# A nanobody against a HIT domain-containing protein

A phenylalanine stands on a loop of this HIT domain-containing protein, at the end of a stretch that includes a proline, an aspartate and two threonines. The starting nanobody is modelled against this loop and its neighbours. All structures here are computed, and every change in binding is a prediction rather than a measurement.

Target: MPEHCPFCASNWTNLDIVERHDSNPETLIIRPLNPVVEGHVLVICKPHTADAAADASVAQHLMYLAARYVARHQLQANIITSVGPDATQTVFHTHLHVVPRRPGDGLPLPWTGQKKAGEDK

Starting nanobody: QVQLQESGGGLEQPGGSLRLSCATSGVISSLNAVGWYRQAPGKQRELVATFGTGGSIYYADFVEGRFTISRDNAKNTVYLQMNGLRPEDTAVYYCHAMKLLGGLFDHDRYWGQGTQVTVSS

This is the structural model for those sequences.
Amino acid sequence: MPEHCPFCASNWTNLDIVERHDSNPETLIIRPLNPVVEGHVLVICKPHTADAAADASVAQHLMYLAARYVARHQLQANIITSVGPDATQTVFHTHLHVVPRRPGDGLPLPWTGQKKAGEDK
Amino acid sequence: QVQLQESGGGLEQPGGSLRLSCATSGVISSLNAVGWYRQAPGKQRELVATFGTGGSIYYADFVEGRFTISRDNAKNTVYLQMNGLRPEDTAVYYCHAMKLLGGLFDHDRYWGQGTQVTVSS
């Protein structure tokens, strides 16, 4: 395990854990330090892989749990994972964002150029 | 505004070593990414290695364990120790930093002017 990985098991005591799943691999749902909206969570698991492209079975497992989380909480949300620094990934341990959305919340989508509600004045 | 200045490039023999340094004008721990890209003639700029948020580290596959990124937060300096140099490592090496602006995708990127690394064939 990389010593300086914030999502590796050696640092799990420092995380704001919302749910712990004793799945294989063991998986957490956590609150990020700087959430973009209320209810923003991350889905991470114990194996250290750099990004979703590194191990498809890890990505599959995380998406499964993210989707079940969205269903249980009856959310309308974006489920997002960024692969690589060019895509703005900044923590190099595979994680999925669950970003709850509301009309008019002003959050841009990754393709840019999307106008906020009401901006067509 | 973050200013970046690289040093330590030069001419080396295959199998040789160089250590690149990048002095930053800001606090390294406040950046979401700080690291190294390279650009060889006729090629696109590509990631070599970077620190992410919380000190996670990413290496491109072509590094193959030959390069080590490190940092000294007190000196606001990031290093790239390059061992086992090959002619294909010949490129301009750029220090790069990124700062997120409060969302998943909104960001600023900062680049140094680059330092040339040449490995004789």
């Amino acid at each position: 395990m990389p010593e300086h990985c914030p999502f590796c098991a050696s640092n799990w005591t420092n995380l704001d854990i919302v749910e712990r799943h004793d799945s294989n691999p063991e998986t957490l749902i956590i609150r990020p330090l700087n959430p973009v909206v209320e209810g923003h969570v991350l889905v991470i698991c114990k194996p250290h892989t750099a990004d979703a492209a590194a191990d498809a079975s890890v990505a599959q497992h995380l998406m499964y749990l993210a989707a079940r989380y969205v269903a249980r909480h009856q959310l309308q949300a974006n489920i997002i994972t960024s692969v690589g620094p060019d895509a703005t990934q900044t923590v190099f341990h595979t994680h999925l964002h669950v970003v709850p959305r509301r009309p008019g919340d002003g959050l841009p989508l990754p393709w840019t150029g999307q106008k906020k509600a009401g901006e067509d004045k | 505004q973050v200013q970046l200045q690289e040093s330590g490039g030069g001419l080396e023999q295959p199998g040789g070593s160089l250590r690149l340094s990048c002095a930053t004008s800001g606090v390294i721990s406040s950046l979401n990414a700080v690291g190294w890209y390279r650009q060889a003639p006729g090629k696109q700029r590509e990631l070599v290695a970077t620190f992410g948020t919380g000190g996670s580290i990413y290496y491109a596959d072509f590094v193959e364990g030959r390069f080590t990124i490190s940092r000294d937060n007190a000196k606001n300096t990031v290093y790239l120790q390059m061992n086992g140099l090959r002619p294909e490592d010949t490129a301009v090496y750029y220090c790069h930093a990124m700062k997120l602006l409060g969302g998943l995708f909104d960001h600023d990127r900062y680049w140094g002017q680059g330092t040339q690394v040449t490995v004789s064939s």

Numbering runs sequentially along each chain, without an antibody scheme. Replacements are always in the binder, and each mutant is built from and compared with the incumbent, the best design so far.

## 1. G52→E, Y58→H, D106→Y, R109→K

Predicted binding is far weaker, and the mutant has no reliable placement. In the incumbent, Y58 rests against target A50 and F92, while R109 hydrogen-bonds to the backbone of target P85 and D86. Both are altered along with two lightly engaged positions, so no single cause emerges.

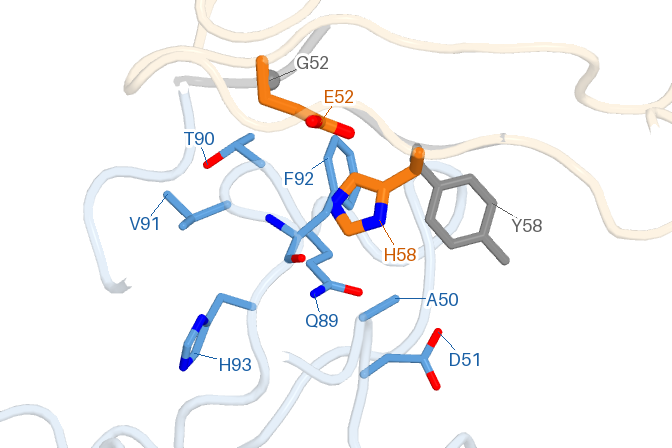
Y58→H and G52→E, overlaid on the incumbent's pose near target A50, T90 and F92, with old side chains gray, new ones orange and target residues blue. Only one of the repeated predictions is pictured each time, with dashes for its possible hydrogen bonds; the text follows the consensus of the predictions, so the two can differ.

## 2. F51→M, G55→A, L100→D, L104→I

This mutant comes out far behind in the prediction, with its position uncertain. L104 had lain against target V36 and H97; the other replaced residues only grazed the target. Putting a charge at 100, beside target T88 and T90, may be costly, but is not tested alone.

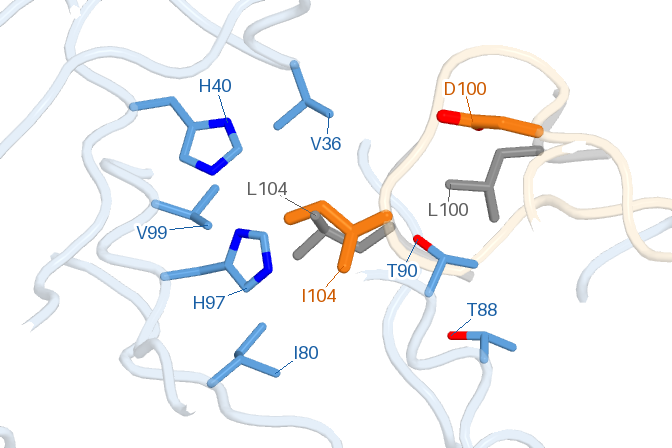
L104→I and L100→D near target V36, H97, T88 and T90.

## 3. G52→K, Y58→I, L104→V, R109→K

Predicted affinity falls sharply, and no dependable complex forms in the model. The mutant removes the aromatic ring beside target F92, shortens the side chain facing target V36 and H97, and replaces another glycine-sized gap with lysine. Any of these could contribute.

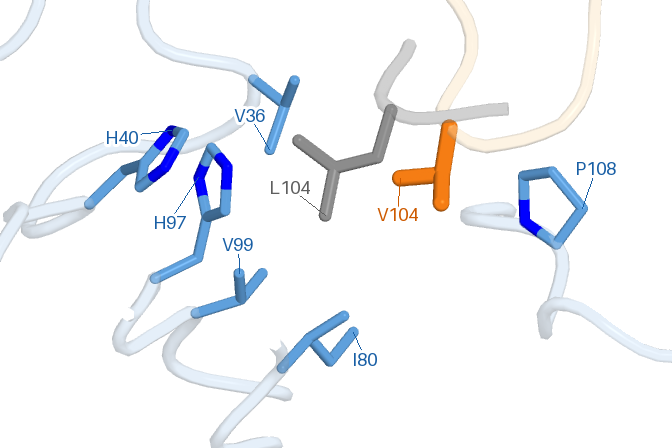
L104→V, overlaid on the incumbent's pose beside target V36, H40 and H97.

## 4. S56→M

The modelled interaction gets stronger. In CDR2, S56 made hydrogen bonds to the backbone of target H4, T90 and F92. Methionine gives these up and lies against target C5, V91 and F92, suggesting that covering this nonpolar patch is worth more. Binder T50 and Y58 also gain contact with target P85. The mutant becomes the incumbent.

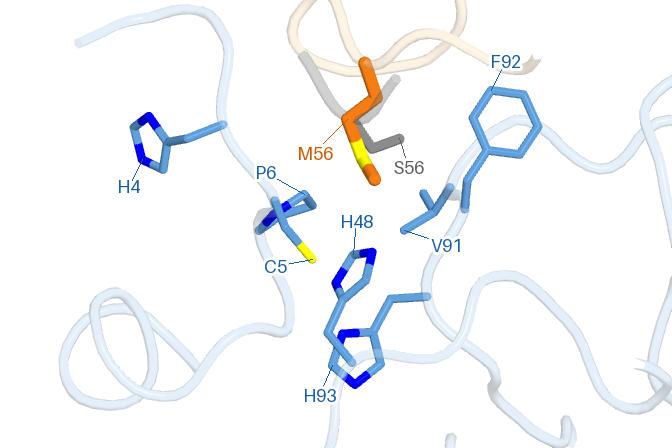
S56→M among target H4, C5, V91 and F92.

## 5. G52→I, G54→H

Predicted binding is much weaker, with no trustworthy pose. G52 sat near target T90 and F92, and G54 shared a backbone hydrogen bond with target H4. Larger residues may crowd this approach or deny CDR2 a shape that glycine permits.

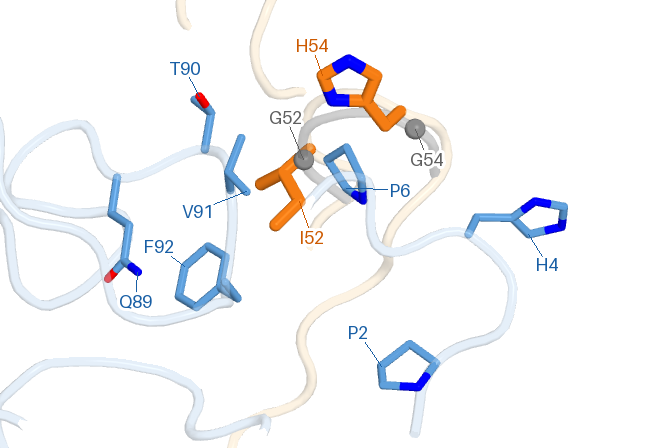
G52→I and G54→H near target H4, T90 and F92.

## 6. N32→T, Y58→H, G103→I, F105→N

The mutant falls far behind in the prediction and cannot be placed with confidence. F105 had covered target I80, L109 and P110, a hydrophobic surface that asparagine is poorly suited to. Y58 also loses its tyrosine ring beside target P85 and F92, so the cause is unresolved.

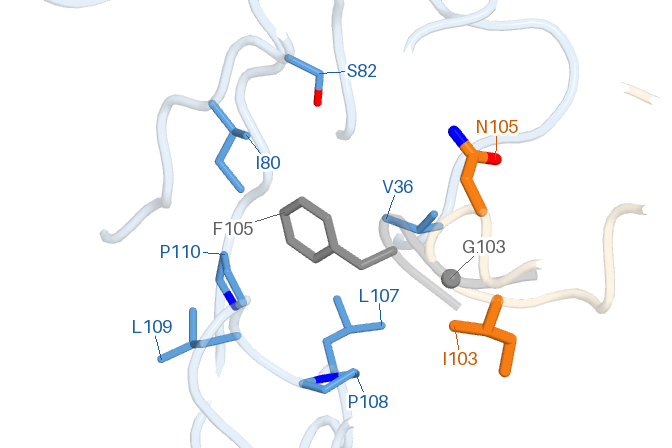
F105→N and G103→I, overlaid on the incumbent's pose near target V36, I80, L109 and P110.

## 7. T50→A, T53→L

The modelled interaction weakens greatly, leaving the pose uncertain. T53 hydrogen-bonded to both the backbone and side chain of target T90, and T50 touched target P85. Leucine has no hydroxyl and alanine has less reach, so either loss could matter.

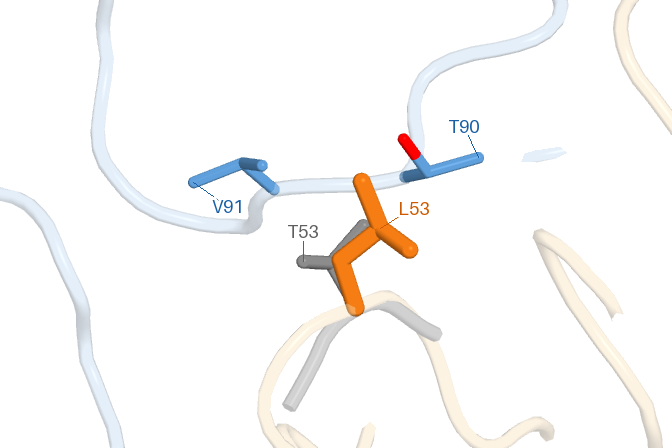
T53→L beside target T90 and V91.

## 8. A33→L, G103→S

Predicted affinity rises. A33 in CDR1 had no steady contact, whereas leucine reaches target P85 and T90, plausibly filling space over the loop. S103, like the glycine before it, only brushes the target. The contacts point toward leucine, though neither replacement is isolated. Both are carried forward.

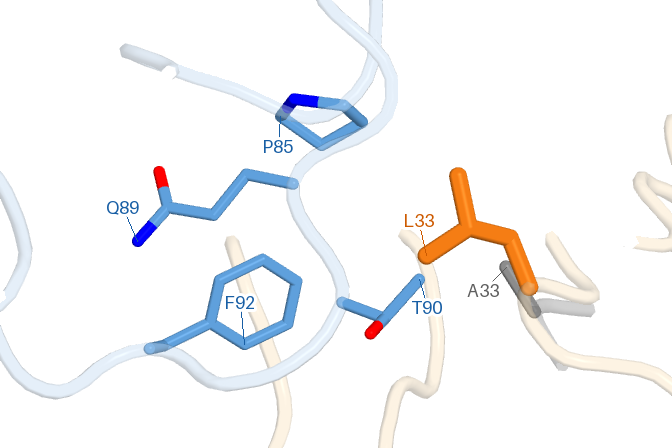
A33→L near target P85, T90 and F92.

## 9. G52→L, I57→L

Predicted binding drops steeply, and the model finds no convincing placement. Both original residues made only glancing contact with target F92. Every mutant so far with a side chain at 52 has fared this way, hinting at limited room, although each carries other changes.

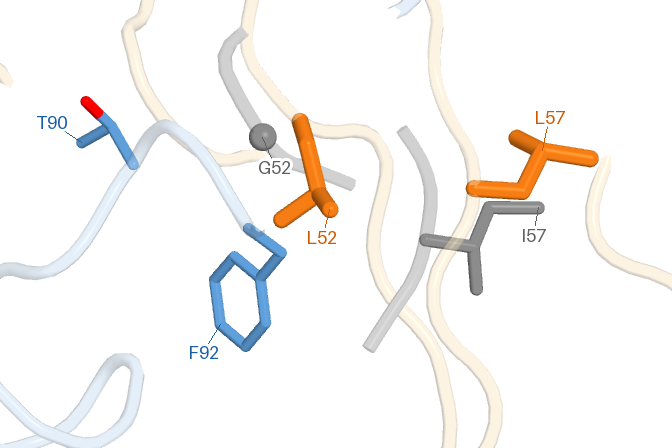
G52→L and I57→L beside target T90 and F92.

## 10. M98→H

This mutant comes out far behind in the prediction. Histidine touches target T88 just as methionine did, and the other shifts are small, so the contacts do not explain the loss. A rigid, polar ring may suit this CDR3 position less than a nonpolar chain.

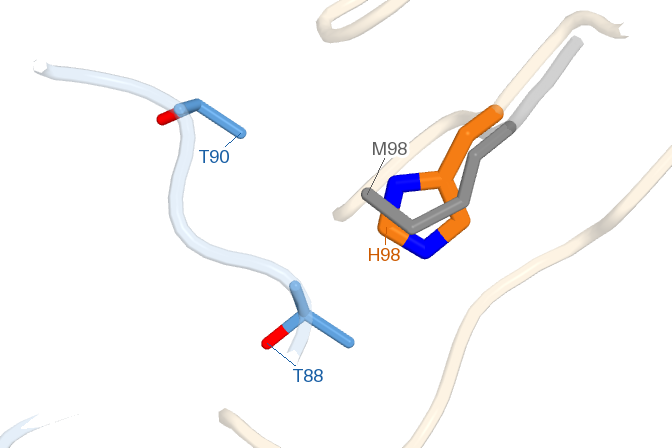
M98→H near target T88 and T90.

## 11. T50→I, T53→N, G54→Q, R109→Y

Predicted affinity falls a long way, with no credible pose. The replacements disturb T53's hydrogen bonds to target T90 and R109's to the backbone of target P85 and D86. Losing these directional anchors is a plausible cause, though the other changes may share the blame.

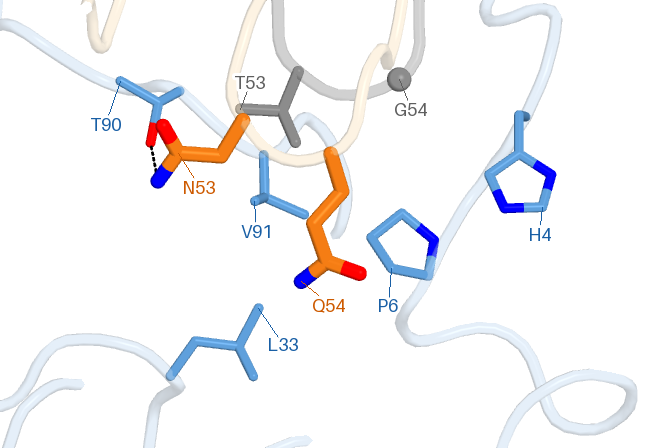
T53→N and G54→Q near target H4, P6, T90 and V91.

## 12. M98→L, H107→F

Predicted binding is weaker. Both positions touch target T88 before and after, so the contacts offer no explanation. Phenylalanine keeps a ring at 107 but lacks histidine's polar nitrogens.

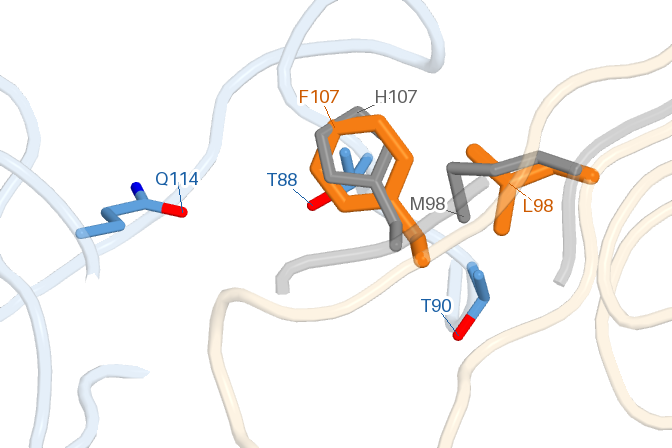
M98→L and H107→F near target T88, T90 and Q114.

## 13. N32→D, G102→N, L104→I, D106→L

The mutant comes out ahead in the prediction. I104 keeps leucine's contacts with target V36 and H97, adds target H40 and makes a backbone hydrogen bond to target T88. L106 meets target P108, where aspartate had no steady partner, and N102 settles against target V36. D32 remains marginal.

Broader CDR3 coverage probably explains the gain, although F105 leaves target I80. L104→I also appeared in mutant 2, so its companions matter. All these replacements enter the incumbent.

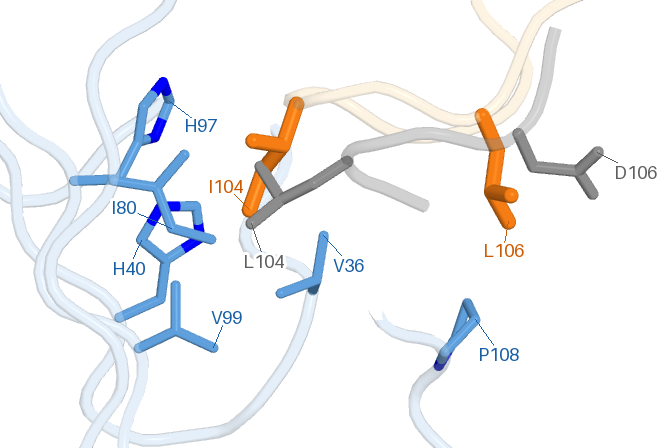
L104→I and D106→L near target V36, H40, H97 and P108.

## 14. T53→S, M56→E, Y58→K, I104→F

The modelled interaction gets much weaker. E56 gains a hydrogen bond to target H48 and K58 a salt bridge with target D51, but contacts with target C5 and V91 go, and S53 keeps only the backbone pairing among its bonds to target T90. F104 shifts toward target I80 and V99, while F105 leaves target L109 and P110. The new polar bonds apparently cannot repay these losses.

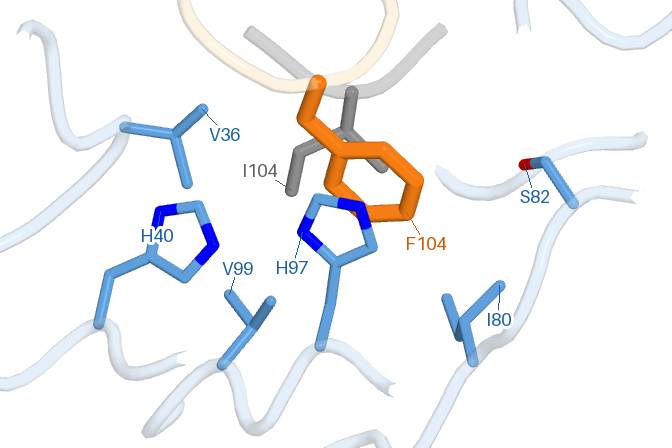
I104→F among target V36, I80, H97 and V99.

## 15. G54→S, I104→S

Predicted affinity falls. S54 gains contact with target H4, but S104 loses isoleucine's hold on target V36, H40 and H97, along with the hydrogen bond to target T88. The vacated pocket is the likelier cause.

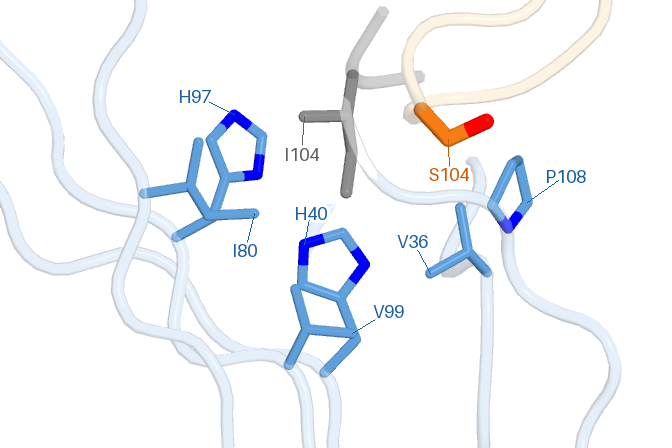
I104→S near target V36, H40 and H97.

## 16. M56→E, M98→L, I104→F, H107→Y

Predicted binding is far weaker. E56 again bonds to target H48 and loses target V91, while Y107 adds a hydrogen bond to target Q114. F104 again moves toward target I80 and V99, and its neighbours F105 and L106 lose target L109 and P108, respectively. The larger ring may displace CDR3, but it is never tested apart from E56.

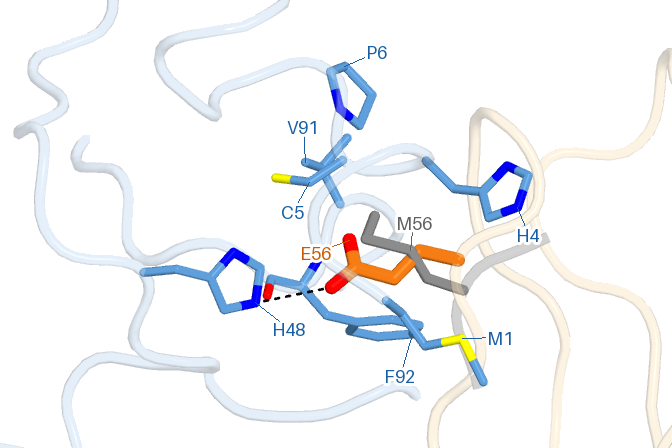
M56→E near target C5, H48, V91 and F92.

## 17. G52→P

The mutant comes out far behind in the prediction. Proline makes fuller contact with target T90 and F92 than glycine did, yet T53 loses its bonds to the backbone of target T90, and L33 leaves target P85. This isolated replacement supports the inference that glycine lets CDR2 sit close.

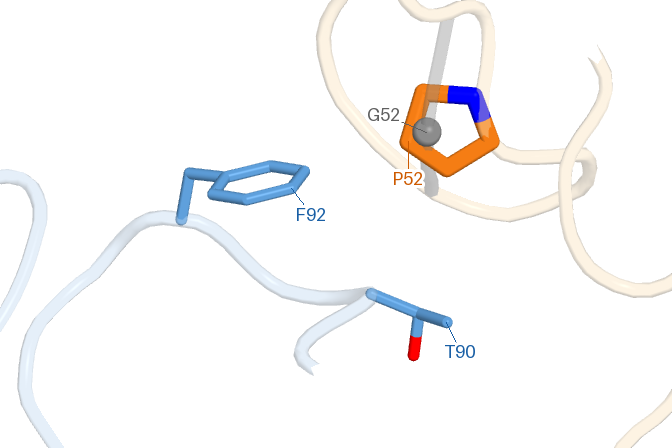
G52→P beside target T90 and F92.

## 18. M98→L

Predicted binding is about the same, and the incumbent stays. Leucine preserves the contact with target T88, consistent with a position that accepts either nonpolar chain. This suggests that H107→F caused the loss in mutant 12, although the background has since changed.

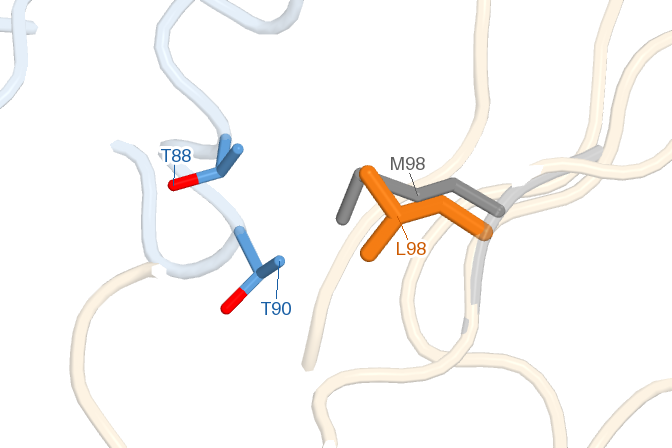
M98→L near target T88 and T90.

## What the target wants

The best design is mutant 13, with far stronger predicted binding than the start and a confidently modelled interface. It carries N32→D, A33→L, S56→M, G102→N, G103→S, L104→I and D106→L.

Final nanobody: QVQLQESGGGLEQPGGSLRLSCATSGVISSLDLVGWYRQAPGKQRELVATFGTGGMIYYADFVEGRFTISRDNAKNTVYLQMNGLRPEDTAVYYCHAMKLLNSIFLHDRYWGQGTQVTVSS

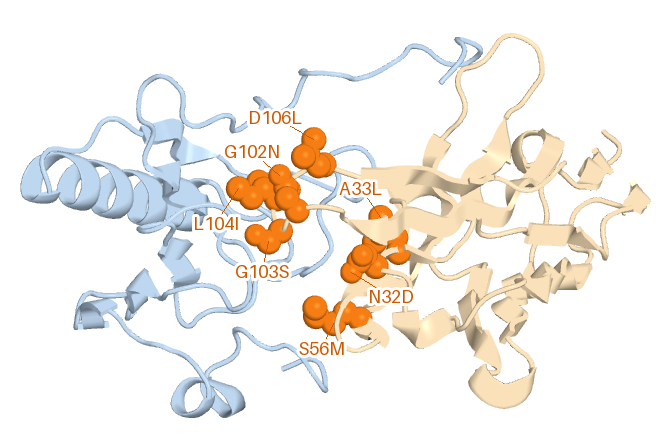
The final complex, with the target pale blue, the binder pale orange and side chains that differ from the start as orange spheres.

The predictions favor a binder that holds the target loop from P85 to F92 with close hydrogen bonds and surrounds them with nonpolar contacts. Binder T53 bonds to target T90, Y37 to target D86, and R109 to the backbone of target P85 and D86. Around them, the preferred design has leucine at 33, methionine at 56 and tyrosine at 58, covering target P85, V91 and F92.

In CDR3, the predictions favor a medium aliphatic side chain at 104 for target V36, H40 and H97, hydrophobic residues at 105 and 106 for target P108 to P110, methionine or leucine at 98, and probably histidine at 107. They argue against replacing G52 or putting histidine at 98. Less directly, since these changes came in groups, they also disfavor serine or phenylalanine at 104 and charged residues at 56 and 58, even where those form new polar bonds.